# Shaping a nanobody against the nucleoid-associated protein HLPCO_001609

Our target is HLPCO_001609, a nucleoid-associated protein from the Terrabacteria group, or possibly one domain of it. The site spans helical surfaces, neighbouring strands and a loop near the chain's end.

Target sequence: MNPQMLRKLQKMQKDMAKAQKELDESVFEATAGGGMVKVEVKGNREILSLDIDKDAIDPEDKDILQDTILAAINDAMRQIEEASSDVMGSFTGGMGMPGLF

Starting nanobody: EVQLVESGGGLVKPGGSLRLSCAASGFILFLYYMAWFRQAPGKEREFVSKIRTNGGTSYADSVKGRFTISRDNAKNSLYLQMNSLRAEDTAVYYCARAPRGDHEDGDIWGQGTLVTVSS

Predicted starting complex, target first:
Amino acid sequence: MNPQMLRKLQKMQKDMAKAQKELDESVFEATAGGGMVKVEVKGNREILSLDIDKDAIDPEDKDILQDTILAAINDAMRQIEEASSDVMGSFTGGMGMPGLF
Amino acid sequence: EVQLVESGGGLVKPGGSLRLSCAASGFILFLYYMAWFRQAPGKEREFVSKIRTNGGTSYADSVKGRFTISRDNAKNSLYLQMNSLRAEDTAVYYCARAPRGDHEDGDIWGQGTLVTVSS
């Protein structure tokens, strides 16, 4: 492997690691139940907050609340997966991240 | 170096259109909420439009139906398509990286681009 090729490969690995770290630290927001439940999740999948509107809390409607919470969480997880795919696609597409490095 | 650079401002007649661009460097634009603000002479800076990480958009009432925010992830750029322009739209327009939540602030700002709507 010539030295120029090795240097380009090392730079790409470094740029990908930086982008992954930026993704891991990003925050994704999702709501469900018309805004009754809101979650915030980091790109590394750590759930930062769960906000439940007081009016969504009814002992007779426990199953509805549970389903609403699951919907919000799964929506945030789907957003993270899409963002991860887009970040990796920007490197595999040969374009690199314009203006990032 | 984290930077936002706006372009596309200019002089246009009422009823005309302009497309503003904002190129981001030093960070991955689509991982953040991005927004447009504007400031007319002698007035406070006001919110125009925001795009969330999930692609969801919001607009100030004064521009709904006339302005469209968008982004191009491959170019790491944000856009504002402005149609049916009015004299009241005259302002310096700023691109901003907005914190999450319902913030009226940004943590990274561009230098601004002037839009003048005049006969």

Numbering runs sequentially along each chain and follows no antibody scheme. Every structure and binding verdict here is computed rather than measured.

At the outset, the nanobody's CDR1 lies against the target helices, while CDR3 reaches the strands. We compare each candidate with the incumbent, the best design so far.

## I28F + F30M

How would you describe the impact of I28F + F30M, both in CDR1? Positive, the prediction says.

Binder F28 keeps isoleucine's contacts with target A19, E22 and V87, and trades target L100 for S90, F91, M97 and P98. Binder M30 stays against target A83 and D86 but leaves V87, while binder G26 moves its backbone hydrogen bond from target G99 to P98. The ring plausibly covers this largely nonpolar patch better, though we cannot separate the swaps. Both carry forward.

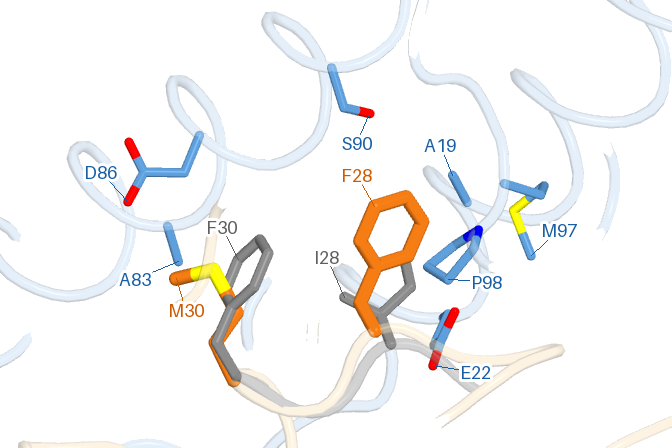
I28F + F30M, with old side chains gray, new ones orange, and target residues, including A19, E22, A83 and M97, blue. Each close-up shows one of several predicted models, with close polar atoms joined by dashes; the description keeps to bonds found in a majority of the models.

## M34I

With M34I in CDR1, would you expect a stronger or weaker binder? Neither; it is predicted to be comparable.

Neither hydrophobic side chain makes steady contact with the target. The incumbent stays.

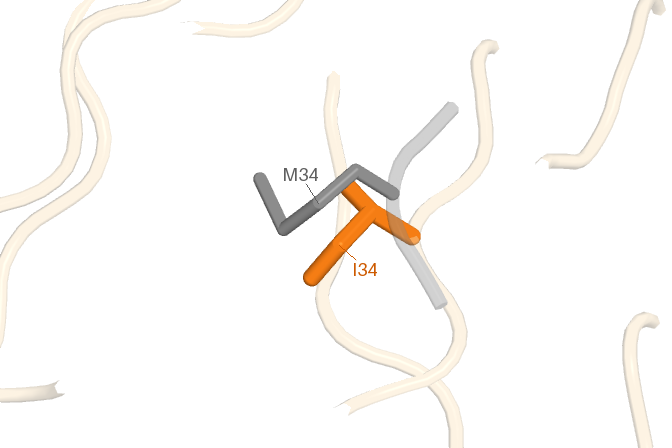
M34I, with no target residue near enough to draw.

## Y32H

If Y32H were the only difference, would binding remain the same? No, it is predicted to increase.

In CDR1, histidine preserves tyrosine's hydrogen bond to target E22, although the smaller ring no longer rests against that residue here. Either side chain can donate a hydrogen bond to glutamate, so the contacts leave the gain unexplained. We keep Y32H.

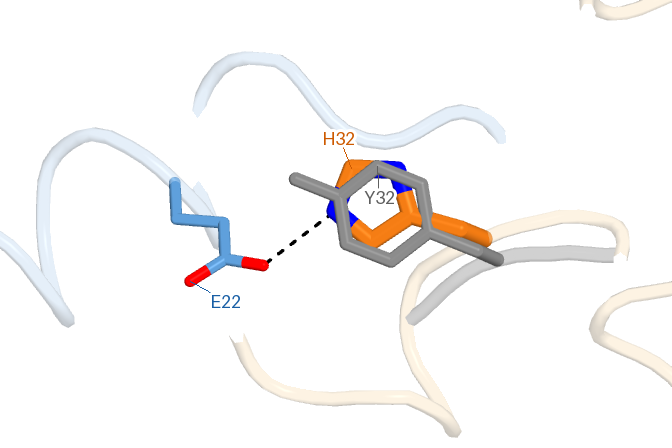
Y32H beside target E22.

## G106V

What does G106V, in CDR3, do to binding? It is predicted to help.

Neither residue touches the target steadily. Valine restricts the backbone more than glycine and might steady the loop, but the contacts cannot tell us. G106V joins the incumbent.

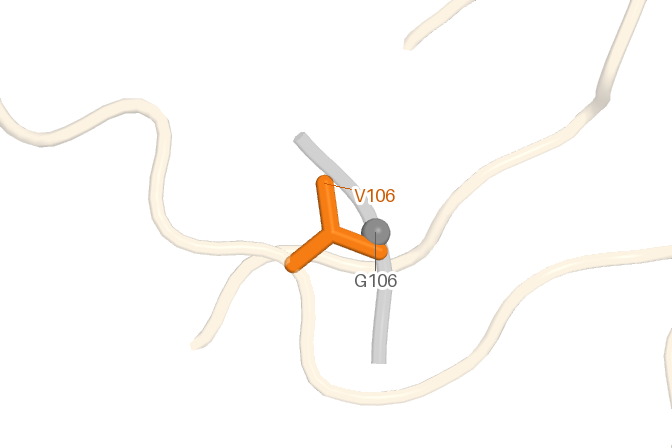
G106V, with no target residue within drawing range.

## F28I + H32Y + Y33N

Would F28I + H32Y + Y33N make a stronger or weaker binder? Far weaker, by prediction.

The pose shifts with these CDR1 swaps. Binder I28 gains target A19 and L100 but loses F91 and P98. Binder Y32 still bonds to target E22, whereas the shorter N33 loses tyrosine's hydrogen bond to target E29. Elsewhere, binder T53 comes away from target F28. With so much moving, no single swap takes the blame, and we keep none.

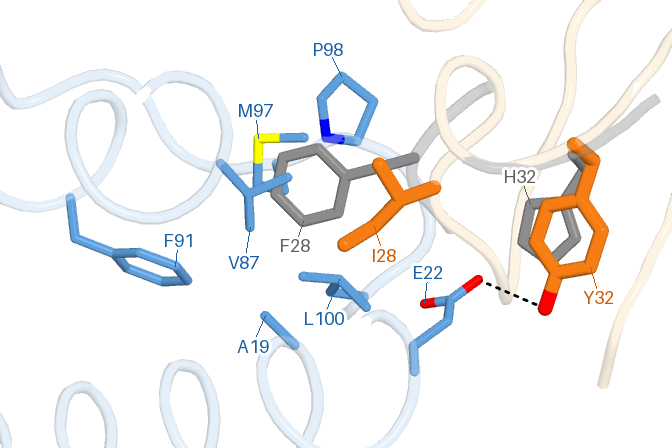
F28I + H32Y among target A19, E22, V87, F91, M97, P98 and L100.

## M30F

Would binding remain the same with M30F alone? Yes, it is expected to stay about level.

This CDR1 phenylalanine adds target V87 to methionine's contacts with A83 and D86, while binder R100 loses its salt bridge to target E40. Either hydrophobic side chain seems to suit this helix face. M30 stays.

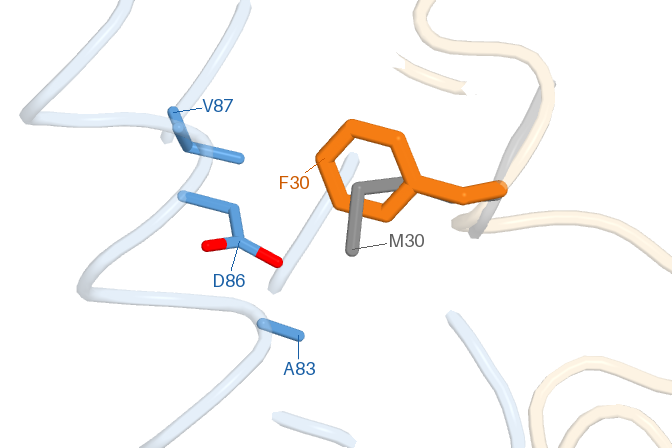
M30F against target A83, D86 and V87.

## T53G

How would you describe the impact of T53G, in CDR2? Strongly negative, as modelled.

Threonine hydrogen-bonds to the backbone of target V27 and nestles against target F28. Glycine does neither, and binder Y33 also loses its bond to target E29. Threonine's hydroxyl and methyl groups probably suit a strand that offers both polar backbone and an aromatic ring. We retain T53.

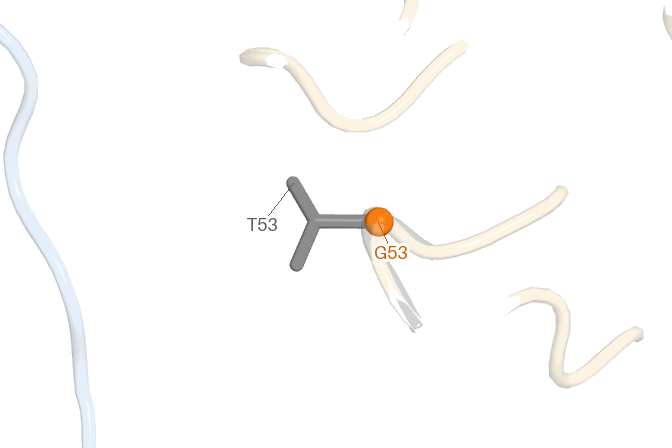
T53G, with the old binder laid onto the new pose and no target residue close enough to draw.

## H103Y

Does H103Y give a stronger or weaker binder? Neither, according to the prediction.

Both rings at this CDR3 position lack a steady target partner. The salt bridge from binder R100 to target E40 disappears, again at no evident cost, which suggests it contributes little. The incumbent stands.

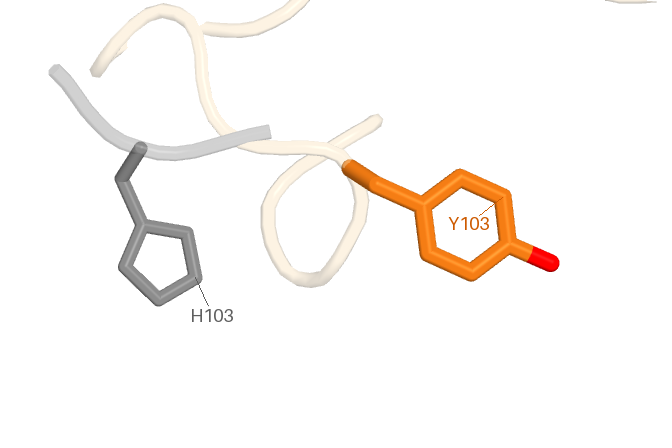
H103Y, with the old binder overlaid on the new pose and no target residue in drawing range.

## T53N + N54H

If we make T53N + N54H in CDR2, does binding remain the same? No, it is predicted to decrease.

Binder N53 still bonds to the backbone of target V27 but no longer leans on target F28. Binder H54 exchanges a hydrogen bond to the backbone of target E29 for simple contact with E29 and Q79. The fit along the strand probably loosens, though either swap could be responsible. Neither is kept.

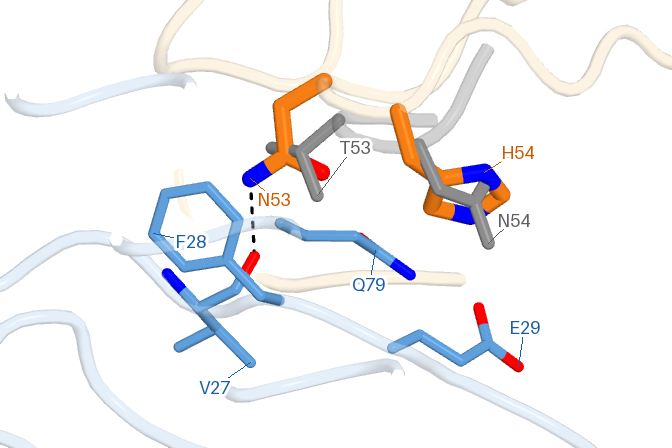
T53N + N54H beside target V27, F28, E29 and Q79.

## G101S

What impact would you expect from G101S? A negligible one, as computed.

Serine adds a hydroxyl to CDR3 but, like glycine, finds no lasting target contact. The incumbent is unchanged.

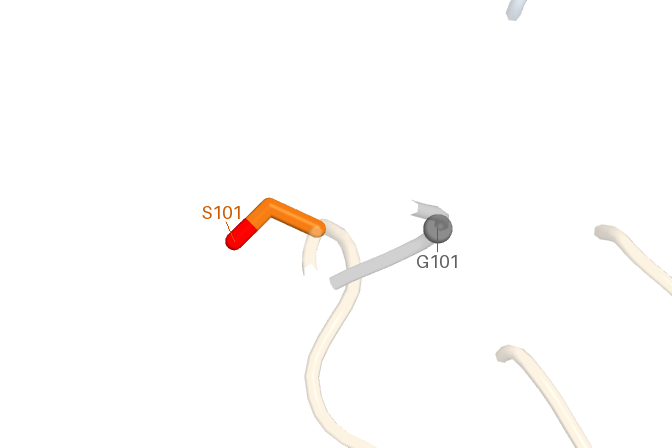
G101S, with the old binder laid onto the new pose and no target residue near enough to show.

## M34I + R100H + G101S

Would you call M34I + R100H + G101S a stronger or weaker binder? Stronger, the prediction says.

In CDR3, arginine's salt bridge to target E40 gives way to a histidine resting on target V27. Binder I34 and S101 make no steady target contact. Each was neutral alone, which points toward H100, but R100H is never isolated and the swaps may cooperate. All three carry forward.

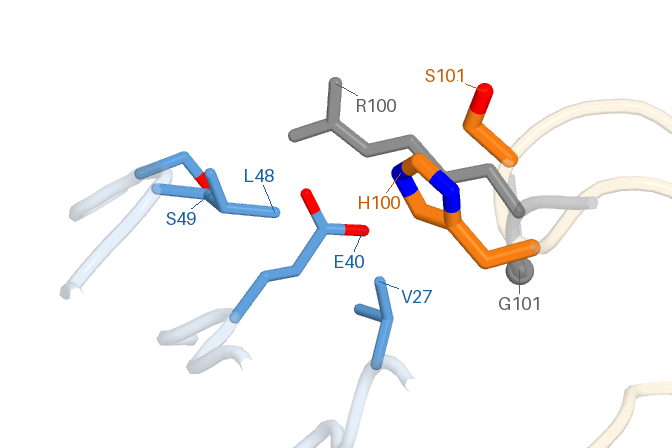
R100H + G101S near target V27, E40, L48 and S49.

## F28I + M30F + H100R

Would binding hold level with F28I + M30F + H100R? No, it is predicted to fall sharply.

Binder I28 loses target V87, M97 and P98 while gaining L100, and binder F30 trades target A83 for V87. Binder R100 recovers the salt bridge to target E40. Target E29 loses its hydrogen bonds to binder Y33 and N54, pairing with S101 instead. Since M30F was neutral alone, suspicion falls on the other swaps or on the combination. We keep the incumbent.

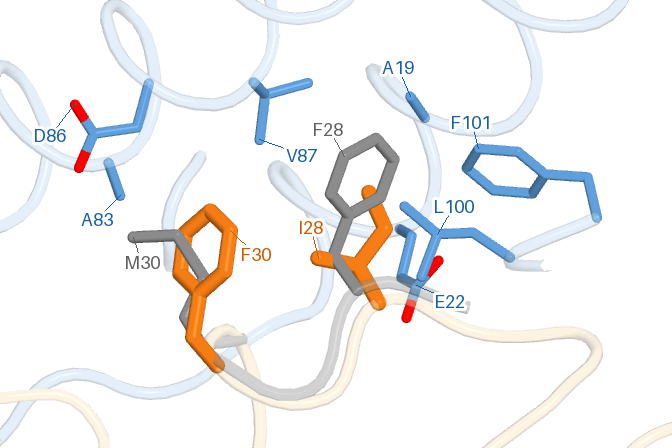
F28I + M30F among target A19, E22, A83, D86, V87, L100 and F101.

## G26P + H100E

How would you describe the impact of G26P + H100E? Negligible, as modelled.

In CDR1, proline gives up glycine's backbone hydrogen bond to target P98 and only grazes target K18, M97 and P98. Binder E100 sits near the similarly negative target E25. New contacts may compensate: binder S25, R52 and H103 meet target L100, E29 and V27, respectively. Neither swap is adopted.

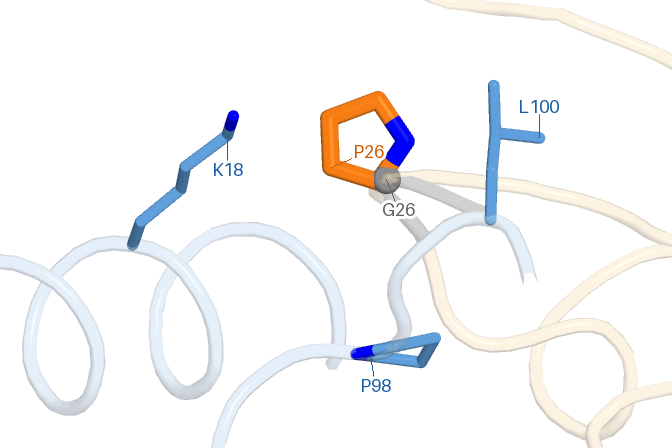
G26P near target K18, P98 and L100.

## G26N + L31M + N54Y

Does G26N + L31M + N54Y strengthen or weaken binding? It weakens it greatly, by prediction.

In the incumbent, G26 and N54 bond to the backbones of target P98 and E29, while binder L31 tucks against target E22, L23 and V87. This candidate cannot be placed reliably on the target, so we have no new contacts to identify a culprit. We set it aside.

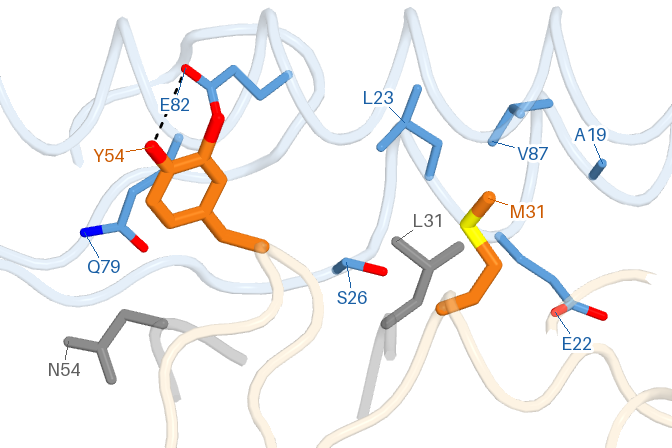
L31M + N54Y with target A19, E22, L23, S26, Q79, E82 and V87.

## F28R

If F28R were the only difference, would binding remain the same? No, a large decrease is predicted.

Arginine keeps the backbone hydrogen bond to target E22 and touches target V87 and F91, but loses A19, M97 and P98. The pose shifts, and binder S101 gains a hydrogen bond to target E40. A charged side chain probably suits this greasy patch poorly, even with a glutamate nearby. The incumbent keeps F28.

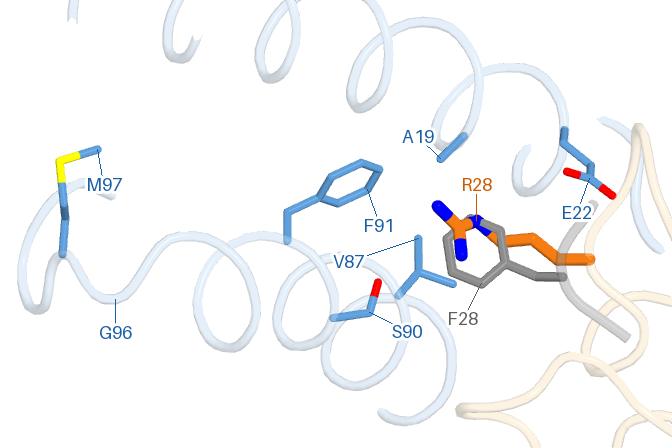
F28R among target A19, E22, V87, S90, F91, G96 and M97.

## L31W

What impact does L31W have? A strongly negative one, as computed.

This CDR1 leucine fits against target E22, L23 and V87, with a backbone hydrogen bond to target S26. With tryptophan, no dependable binding arrangement emerges. We can infer that the space is too tight for an indole ring. L31 stays.

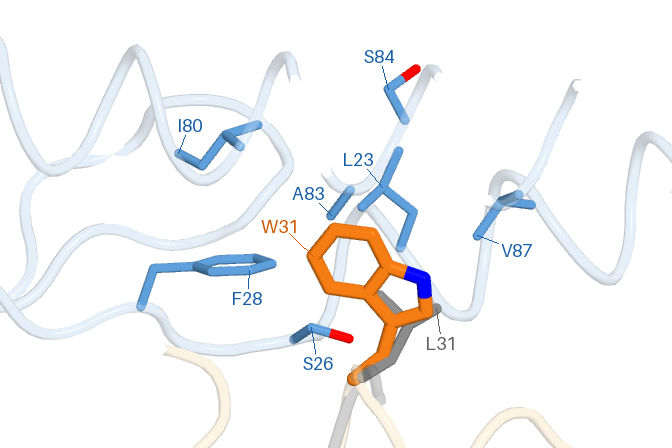
L31W laid onto the earlier design's pose, with target L23, S26, F28, I80, A83, S84 and V87.

## N54S

Would N54S give a stronger or weaker binder? Neither; predicted binding is comparable.

This CDR2 serine merely brushes target E29 and Q79. The hydrogen bonds that binder N54 and Y33 made to target E29 are gone, so neither appears essential. The incumbent remains.

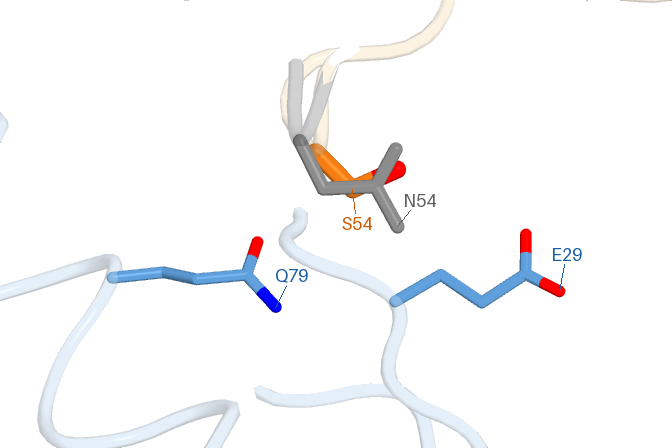
N54S beside target E29 and Q79.

## M30F alongside I34, H100 and S101

On the present incumbent, would M30F leave binding the same? Yes, roughly so, by prediction.

Phenylalanine again adds target V87 to A83 and D86, and binder F28 picks up target F91. Extra contact need not mean a better design, and M30 stays.

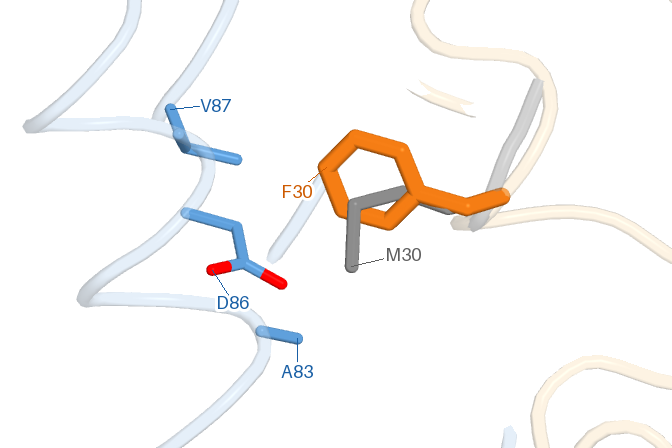
M30F with target A83, D86 and V87.

## What this target asks of a binder

The best design carries I28F + F30M + Y32H + M34I + R100H + G101S + G106V. It is predicted to bind far better than the start, with moderate confidence in the modelled interface.

Final nanobody: EVQLVESGGGLVKPGGSLRLSCAASGFFLMLHYIAWFRQAPGKEREFVSKIRTNGGTSYADSVKGRFTISRDNAKNSLYLQMNSLRAEDTAVYYCARAPHSDHEDVDIWGQGTLVTVSS

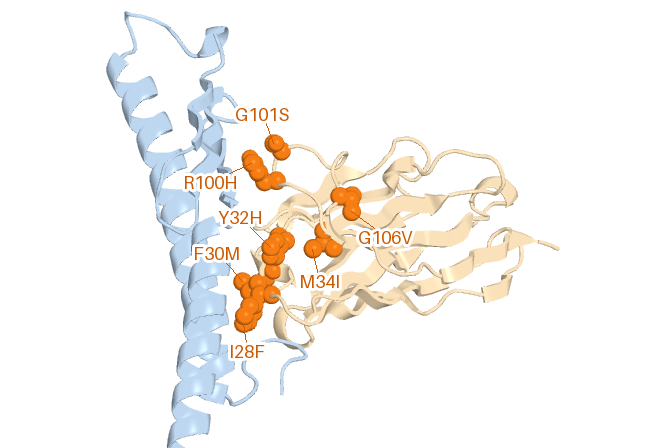
The whole final complex, with the target pale blue, the binder pale orange and side chains that differ from the start as orange spheres.

The predictions favor a hydrophobic CDR1 against the target helices. That means phenylalanine at binder position 28 to reach target V87, M97 and P98, leucine at binder position 31, and either methionine or phenylalanine at 30. At 32, they prefer histidine to tyrosine as a hydrogen-bond partner for target E22.

Along the strand, they favor threonine at binder position 53, which both bonds to the backbone of target V27 and touches target F28. Binder position 54 accepts asparagine or serine, and binder R52 forms a salt bridge with target E29, though its worth is untested. In CDR3, they favor V106 despite its lack of steady contact, and H100 in company with I34 and S101. A salt bridge to target E40 appears dispensable.

The clearest things to avoid in the binder, on these predictions, are arginine at 28, tryptophan's bulk at 31 and the loss of the side chain at 53.